Minibinder design against bacterial [acyl-carrier-protein] S-malonyltransferase

The binder covers a broad, mostly greasy face of the target, where helices lined with leucine, isoleucine and alanine sit beside two exposed strand edges. Loops around the rim add polar and charged groups. The target is [acyl-carrier-protein] S-malonyltransferase from Bacteria, an enzyme that loads malonyl groups onto acyl carrier protein for fatty acid synthesis. Everything here, structures and outcomes alike, is computed from predicted complexes; nothing is measured, and whether any design really binds is unknown.

Target sequence: MQAACEKAPSTMAAVLGLADDVVEHVCAGITDQVVVPANYNCPGQVVISGSIEGIDKACEQLSAAGAKRALKLSVGGAFHSPLMEPARQQLAEAIANTPFKQPVCPVYQNVNALPQTDPDIIKINLIAQLTSPVRWTQSVLAMIADGADSFVELGPGSVLQGLIKKINKDVATEGRQ

Starting binder, 63 residues: MSDLFRPETQREAGRAAGISPEAVDELARVLHEIDPDFRISLDVMATDSEGREMLLFSLSPRQ

Modelled complex:
């Protein structure tokens, strides 16, 4: 796994205050570097991922496009970008023979924001997530469209509850640690 | 250093998604070698008005 973390200098940046399509257009216009949307956290908050040069260029252009903030993150790599392909391959090999079983209920995955019950596809999607955007906004919206009106954040903290409220203020949220 | 694993929570989430506790532990070990801040999480359990459950399962670095 160390090869993915040591490949090329890379990083991520949080972009606040722009619509998703504006961020997507800026990233797509930087063609000489890897720069991609990596996390769609809530309306007006997208994390971008790529080479250090690509992220620097994108932050400048996004600020000029009116971002409230374009802040580089303190992270060790360009997660959820094509630069993670070696890590994706290592994960795929490490869990190739790990059986997944039928889930107890539909499982939404951030790679495509779709429900899934097929354990083989759930495994494929988990592996694909390393090089694919985290579609958190879209996943929450899809769950709401499918009837969800109450969300329980599992684990410590309340960050996800806050994101859900920014996506839809009317659904119930709570934490369970 | 943050708690990259909440073993009981992660194993419960994995079981609901069809991933045995042993498989969750192995997946977590592999992800930790990629980045110590990566975690397996069942981010949320959601329910509809009839009590039907939906899970959002994810793989992401801490942020």
């Amino acid at each position: 796994m160390q090869a993915a973390c040591e490949k090329a200098p890379s990083t991520m940046a949080a972009v606040l205050g722009l619509a998703d399509d504006v961020v997507e257009h800026v990233c797509a216009g930087i063609t000489d570097q890897v720069v991609v949307p990596a996390n769609y956290n809530c309306p007006g908050q997208v994390v971008i991922s790529g080479s250090i040069e690509g992220i620097d260029k994108a932050c400048e252009q996004l600020s000029a496009a009116g971002a409230k903030r374009a802040l580089k993150l303190s992270v060790g790599g360009a997660f959820h970008s094509p630069l993670m392909e070696p890590a994706r391959q290592q994960l795929a090999e490490a869990i190739a023979n790990t059986p997944f079983k039928q889930p107890v209920c539909p499982v939404y995955q951030n790679v495509n924001a779709l429900p899934q019950t097929d354990p083989d596809i759930i495994k494929i999607n988990l592996i694909a997530q390393l090089t694919s955007p985290v579609r958190w906004t879209q996943s929450v919206l899809a769950m709401i469209a499918d009837g969800a009106d109450s969300f329980v954040e599992l684990g410590p903290g309340s960050v996800l509850q806050g994101l859900i409220k920014k996506i839809n203020k009317d659904v119930a949220t709570e934490g369970r640690q | 250093m943050s708690d990259l694993f909440r073993p009981e929570t992660q194993r419960e989430a994995g079981r609901a998604a069809g991933i045995s506790p042993e498989a969750v532990d192995e997946l977590a070990r592999v992800l930790h070698e990629i980045d110590p801040d990566f975690r397996i999480s069942l981010d949320v359990m959601a329910t509809d008005s009839e009590g039907r459950e939906m899970l959002l399962f994810s793989l992401s670095p801490r942020q």

The binder has two helices followed by two strands. In the starting model, strand 1 runs along the target's 149–154 strand, with backbone H-bonds from Asp43, Met45 and Thr47. Strand 2 does the same along target residues 106–108, through Leu55 and Phe57. Helix 2 lays Leu27, Val30 and Ile34 against the target's helical residues Ala87, Leu91, Ala94 and Ile95. Each mutant below is compared with the reference, meaning the best design so far.

Mutant 1. The substitutions are G18W/V30W/L59N. Gly18, in the loop between the helices, makes a backbone H-bond with the target's Lys101. Val30, on helix 2, packs against Leu91 and Ala94, and Leu59, on strand 2, against Leu126, Gln129 and Leu130. Adding G18W/V30W/L59N to the binder should make binding weaker, so the starting design stays the reference. Trp18 keeps the backbone H-bond and covers Phe100, Pro103 and Ile122, but Trp30 holds only Ala94 and Asn59 only Gln129. Binder Leu27 also loses Leu126. A polar Asn probably suits the leucines near position 59 poorly, though the three substitutions are not separated.

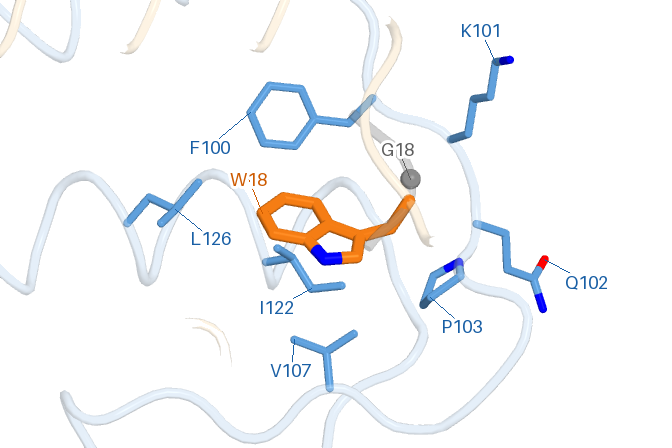
G18W close up, with the old side chain in gray, the new one in orange, and target residues Phe100, Lys101, Gln102, Pro103, Val107, Ile122 and Leu126 in blue. Throughout, dashed lines are the polar contacts of just the one model drawn; the discussion ignores those that don't recur across predictions.

Mutant 2. The substitution is S60T, near the end of strand 2, where Ser60 has no steady contact with the target. The predicted outcome of S60T for engagement of the target is no change, and the reference stands. Thr60 only grazes the target's His80 and Val134, while binder Leu4, far along the chain, picks up Pro156. One extra methyl group at a lightly used position probably has little to offer.

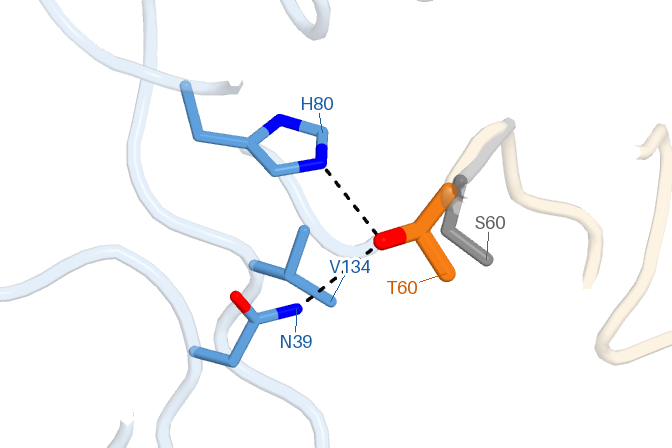
S60T beside target residues Asn39, His80 and Val134.

Mutant 3. The substitutions are V44L/M45E/P61E. On strand 1, Val44 packs on the target's Trp136, Phe151 and Val152, while Met45 contributes a backbone H-bond with Val152. Pro61, at the end of strand 2, rests on Phe79. V44L/M45E/P61E is worth a look, because it is predicted to improve binding to the target; it becomes the new reference. Leu44 keeps Trp136 and Phe151 and reaches Glu153 and Ile164. Glu45 keeps the backbone H-bond, packs on Leu154 and forms a salt bridge with Arg176. Glu61 stays on Phe79 and H-bonds to Asn39 and His80. The opposite charges of Glu45 and Arg176 are a likely help, but the three changes arrive together and none can take the credit alone.

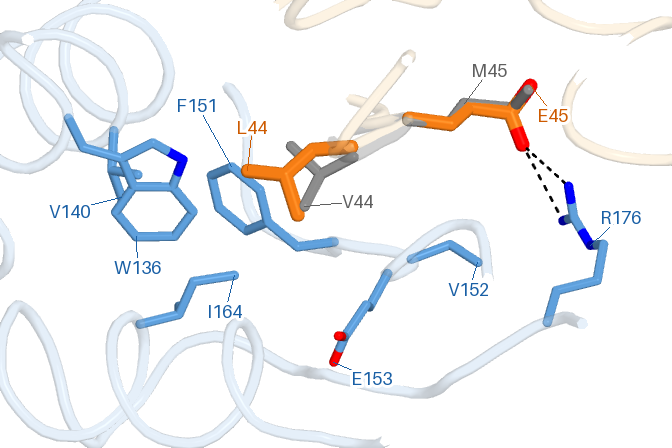
V44L/M45E with target residues Trp136, Val140, Phe151, Val152, Glu153, Ile164 and Arg176.

Mutant 4. The substitutions are S49Q/L59R/E61K. Ser49, in the turn between the strands, lightly touches the target's Gly147 and Asp149. Leu59 packs on Leu126, Gln129 and Leu130, and Glu61 holds Asn39, His80 and Phe79. Adding S49Q/L59R/E61K to the binder should make binding much weaker, and the reference is kept. None of the three new side chains is placed reliably in the model, so no new contacts can be read from it. Putting a charged Arg where Leu sat among leucines is a plausible part of the problem, but the set cannot be untangled.

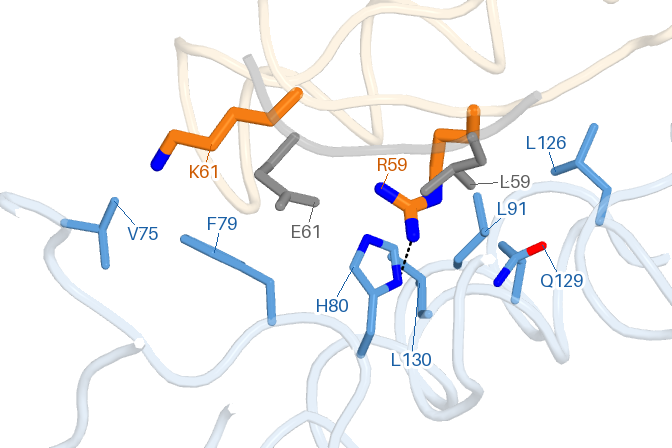
L59R/E61K with target residues Val75, Phe79, His80, Leu91, Leu126, Gln129 and Leu130.

Mutant 5. The substitution is L56E, in the middle of strand 2. Leu56 fills a pocket formed by the target's Tyr108, Trp136, Ser139 and Met143. The predicted outcome of L56E for engagement of the target is a loss, so Leu56 remains in the reference. Glu56 gains an H-bond to Asn110 but keeps only Trp136 and Met143 of the old packing. Elsewhere, Asp43 loses its H-bond to Trp136 and Glu61 its H-bond to Asn39. One new polar contact probably does not repay burying a charge in a largely greasy pocket.

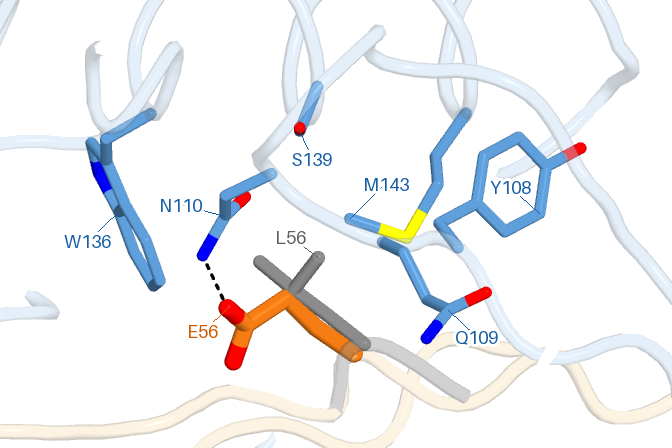
L56E with target residues Tyr108, Gln109, Asn110, Trp136, Ser139 and Met143.

Mutant 6. The substitutions are Q10W/G18V/D48N. Gln10, on helix 1, has no steady contact; Gly18 makes its backbone H-bond with the target's Lys101; Asp48, at the end of strand 1, packs on Gly147. Q10W/G18V/D48N is predicted to impair binding to the target, and the reference is unchanged. Locally almost nothing moves: Trp10 still finds no steady partner, Val18 keeps the backbone H-bond and Asn48 stays on Gly147. On helix 2, Leu27 loses Leu126 and Leu31 loses Leu91. The contacts do not show which substitution is responsible.

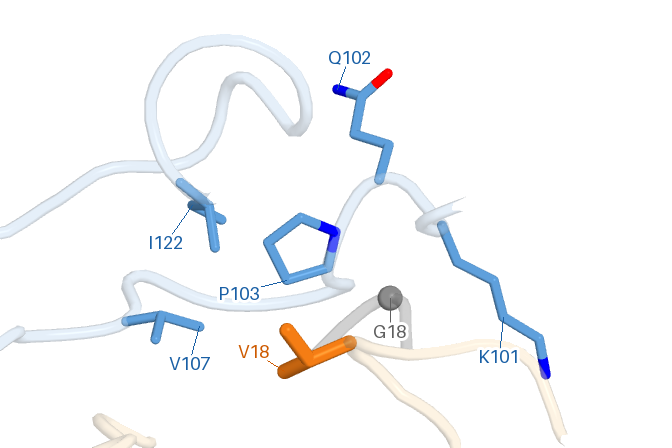
G18V with target residues Lys101, Gln102, Pro103, Val107 and Ile122.

Mutant 7. The substitutions are T9G/E45S/E61P. Thr9, on helix 1, has no steady contact. Glu45 has its backbone H-bond with Val152, its packing on Leu154 and its salt bridge with Arg176, and Glu61 has H-bonds to Asn39 and His80 besides packing on Phe79. Adding T9G/E45S/E61P to the binder should make binding weaker, and the reference holds. Ser45 retains only the backbone H-bond, Pro61 only Phe79, and Gly9 touches nothing steadily. Losing the charge that faces Arg176 is a likely contributor, though not an isolated one.

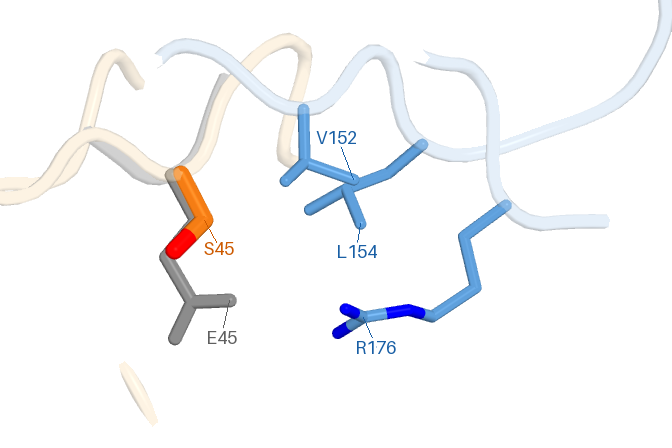
E45S with target residues Val152, Leu154 and Arg176.

Mutant 8. The substitution is L27F, on helix 2, where Leu27 packs on the target's Ile95 and Leu126. The predicted outcome of L27F for engagement of the target is a loss, and Leu27 stays. Phe27 keeps both partners and adds Leu91, while Asp43 trades its H-bond to Trp136 for simple packing against it. The extra contact makes the result hard to explain; the bulkier ring may simply fit less well.

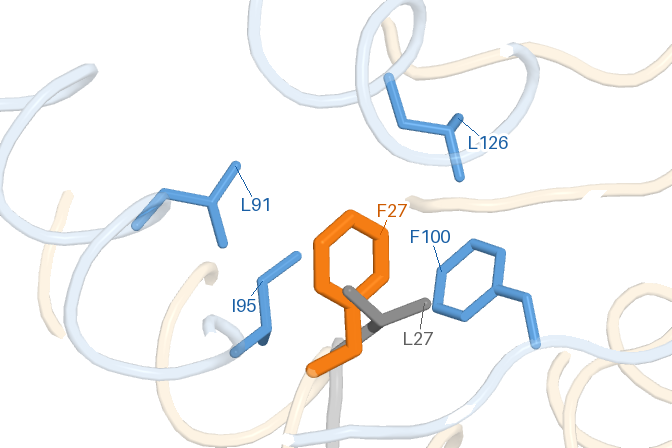
L27F with target residues Leu91, Ile95, Phe100 and Leu126.

Mutant 9. The substitution is S58D, on strand 2, where Ser58 H-bonds to the target's Asn110. S58D is worth a look, because it is predicted to improve binding to the target, and it joins the reference. Asp58 makes the same H-bond to Asn110, and Ala16 loses its backbone H-bond with Val104. The listed contacts therefore do not explain the gain.

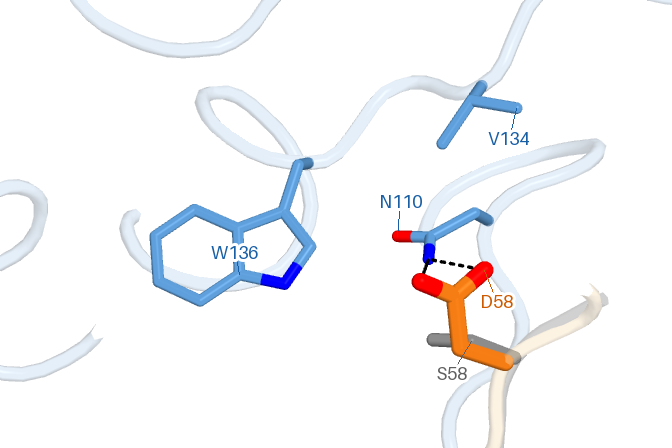
S58D with target residues Asn110, Val134 and Trp136.

Mutant 10. The substitution is A16L, at the end of helix 1, where Ala16 now only skims the target's Pro103. Adding A16L to the binder should make binding weaker, so the reference keeps Ala16. Leu16 regains the backbone H-bond with Val104, but its larger side chain gains no packing of its own, and Leu59 loses Gln129. The added bulk may be unwelcome here, although the contacts offer no direct proof.

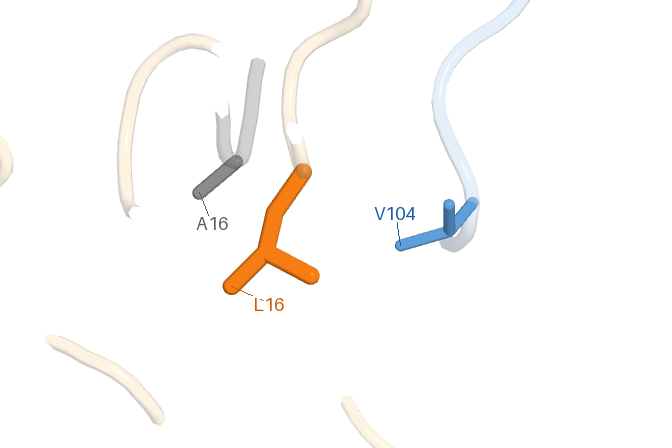
A16L with target residue Val104.

Mutant 11. The substitution is E53F, at the start of strand 2, where Glu53 packs on the target's Cys105. The predicted outcome of E53F for engagement of the target is a loss, and the reference keeps Glu53. Phe53 still packs on Cys105 and no other contact changes, so the model gives no clear reason for the drop.

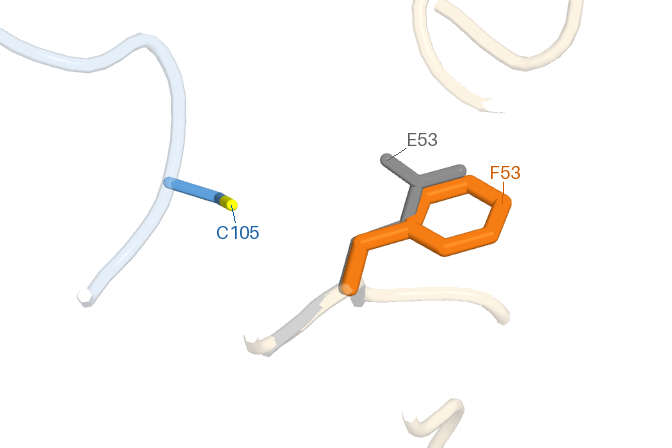
E53F with target residue Cys105.

Mutant 12. The substitutions are L27V/E33S/L44F. On helix 2, Leu27 packs on the target's Leu126 and Glu33 brushes Gln2 and Gln90. On strand 1, Leu44 packs on Trp136, Phe151, Glu153 and Ile164. L27V/E33S/L44F is predicted to impair binding to the target severely, and the reference is retained. Val27 swaps Leu126 for Ile95, and Ser33 grazes Met1 and Gln90. Phe44 keeps all of Leu44's partners and adds Val152 and Leu160, yet this wider contact does not rescue the set. The contacts leave the size of the loss unexplained, and the three changes cannot be told apart.

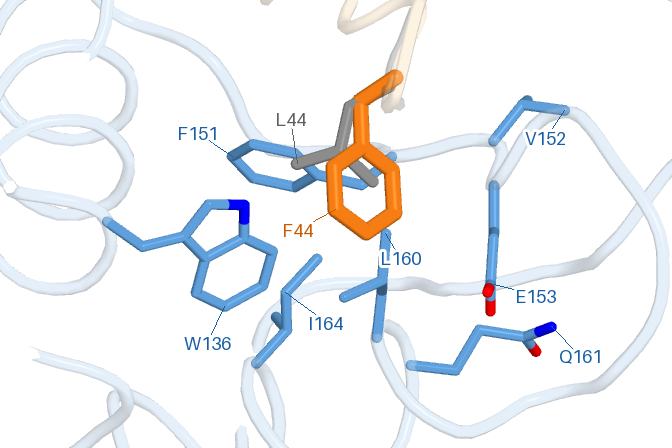
L44F with target residues Trp136, Phe151, Val152, Glu153, Leu160, Gln161 and Ile164.

Mutant 13. The substitution is F38L, at the start of strand 1, where Phe38 packs on the target's Phe79, Met84 and Leu130. Adding F38L to the binder should make binding no different, and the reference keeps Phe38. Leu38 holds Phe79 and Leu130 but gives up Met84, while Glu45 gains packing on Leu154. A greasy side chain seems to be enough here, with no evident need for an aromatic ring.

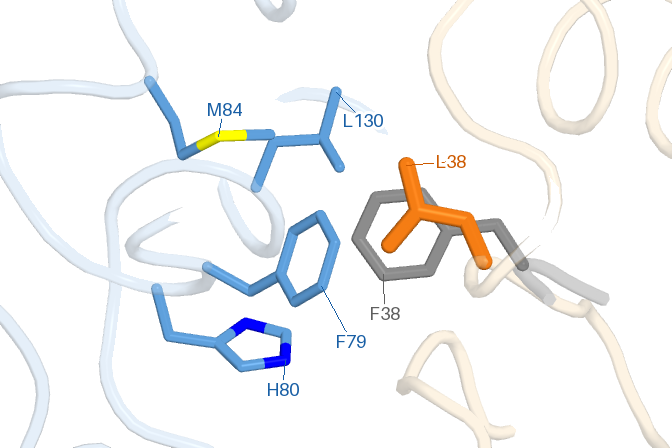
F38L with target residues Phe79, His80, Met84 and Leu130.

Mutant 14. The substitution is L55A, on strand 2. Leu55 packs on the target's Cys105 and Val107, and its backbone H-bonds with Pro106 and Tyr108. The predicted outcome of L55A for engagement of the target is a loss, and Leu55 stays in the reference. Ala55 keeps both backbone H-bonds but loses the packing on Cys105 and Val107. The small side chain probably leaves too little hydrophobic contact, even with Ala16 and Glu45 each gaining a contact elsewhere.

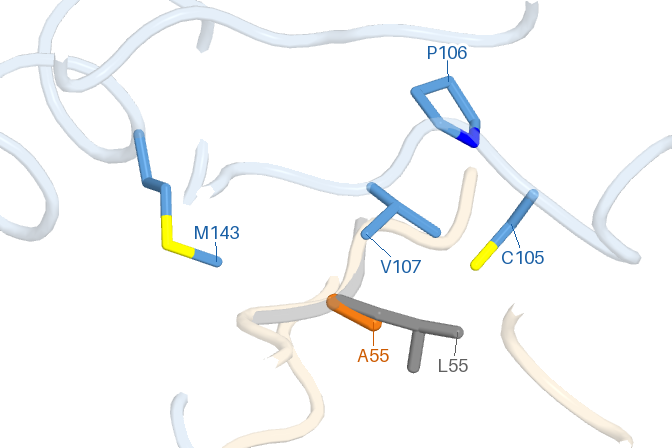
L55A with target residues Cys105, Pro106, Val107 and Met143.

Mutant 15. The substitutions are E45H/L56Q/F57H. Glu45 has its backbone H-bond with Val152 and its salt bridge with Arg176. Leu56 packs on Tyr108, Trp136, Ser139 and Met143, and Phe57 packs on Val107 and makes a backbone H-bond with Tyr108. E45H/L56Q/F57H is predicted to impair binding to the target severely, and the reference stands. His45 loses the salt bridge, Gln56 gains an H-bond to Asn110 but drops Tyr108 and Ser139, and His57 keeps only glancing contacts. More polar side chains at 56 and 57 probably suit these greasy surroundings badly, but the shares of the loss are unknown.

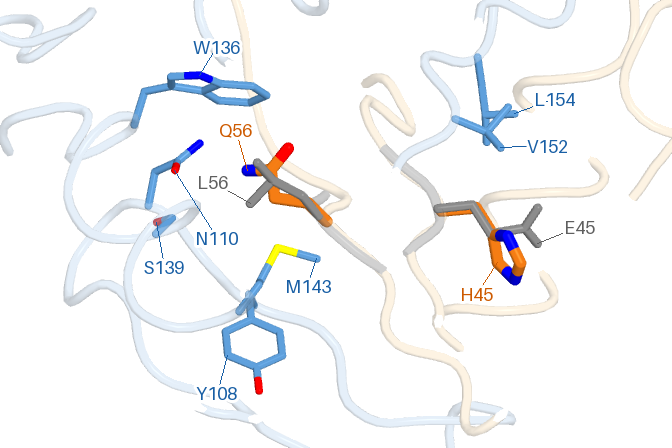
E45H/L56Q with target residues Tyr108, Asn110, Trp136, Ser139, Met143, Val152 and Leu154.

Mutant 16. The substitution is G18A, in the loop between the helices, where Gly18 makes a backbone H-bond with the target's Lys101. Adding G18A to the binder should make binding much weaker, so Gly18 stays. Ala18 keeps that H-bond and even packs on Lys101, Gln102 and Pro103, but Asp43 loses its H-bond to Trp136 and Leu56 loses Ser139. Even a methyl group may be too much at this spot.

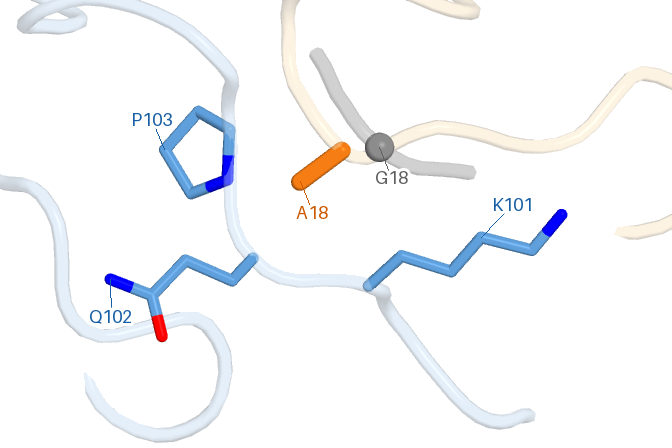
G18A with target residues Lys101, Gln102 and Pro103.

Mutant 17. The substitution is E53P, at the start of strand 2, where Glu53 packs on the target's Cys105. The predicted outcome of E53P for engagement of the target is an improvement, and it enters the reference. Pro53 still packs on Cys105. Near the front of the binder, Pro7 now packs on Gly155, and Thr9 packs on Leu154 and H-bonds to the backbone of Arg176. In exchange, Leu27 loses Leu126, Val30 loses Leu91 and Leu42 loses Leu154. How a change at 53 brings this about is not evident from the contacts.

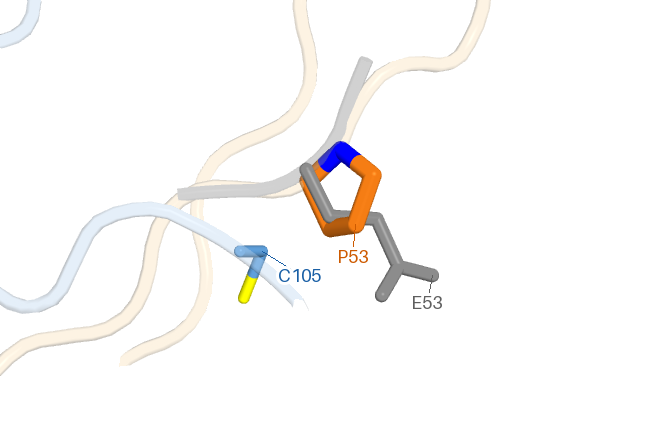
E53P with target residue Cys105.

The best design overall is this last reference, which carries V44L/M45E/E53P/S58D/P61E and is predicted to bind far better than the starting binder.

Final binder: MSDLFRPETQREAGRAAGISPEAVDELARVLHEIDPDFRISLDLEATDSEGRPMLLFDLSERQ

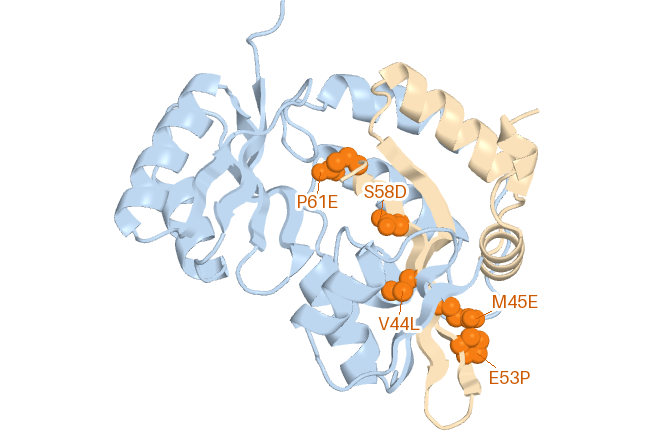
The whole final complex, with the target in pale blue, the binder in pale orange, and side chains that differ from the start as orange spheres.

What this target wants from a binder, as far as the predictions go, is two well-seated strands with greasy side chains between them and the target, and polar groups at selected points along the rim. The backbone H-bonds of strand 1 with target residues 149–154, and of strand 2 with 106–108, run through the whole interface.

At 55 and 56 the predictions favor leucine: trimming 55 to alanine or making 56 a glutamate is costly, and glutamine at 56 appears in a set that fares far worse. Phe57 and Leu59 also look best left hydrophobic, though their polar replacements were only tried alongside other changes. Position 38 accepts Phe or Leu. Leu27 is best kept, since Phe weakens predicted binding, and Val belongs to a poor set.

Glutamate at 45, facing Arg176, and at 61, near Asn39 and His80, is favored by every set that adds or removes it, but neither is tested alone. Leu44 arrives with them and carries the same doubt. Aspartate at 58, near Asn110, is favored on its own evidence.

Position 18 should stay glycine: alanine alone is predicted to be very costly, and valine and tryptophan both sit in weaker sets. Ala16 is better left small. At 53, proline is favored over glutamate and phenylalanine is not, although all three touch Cys105, a reminder that a contact count alone does not predict the outcome.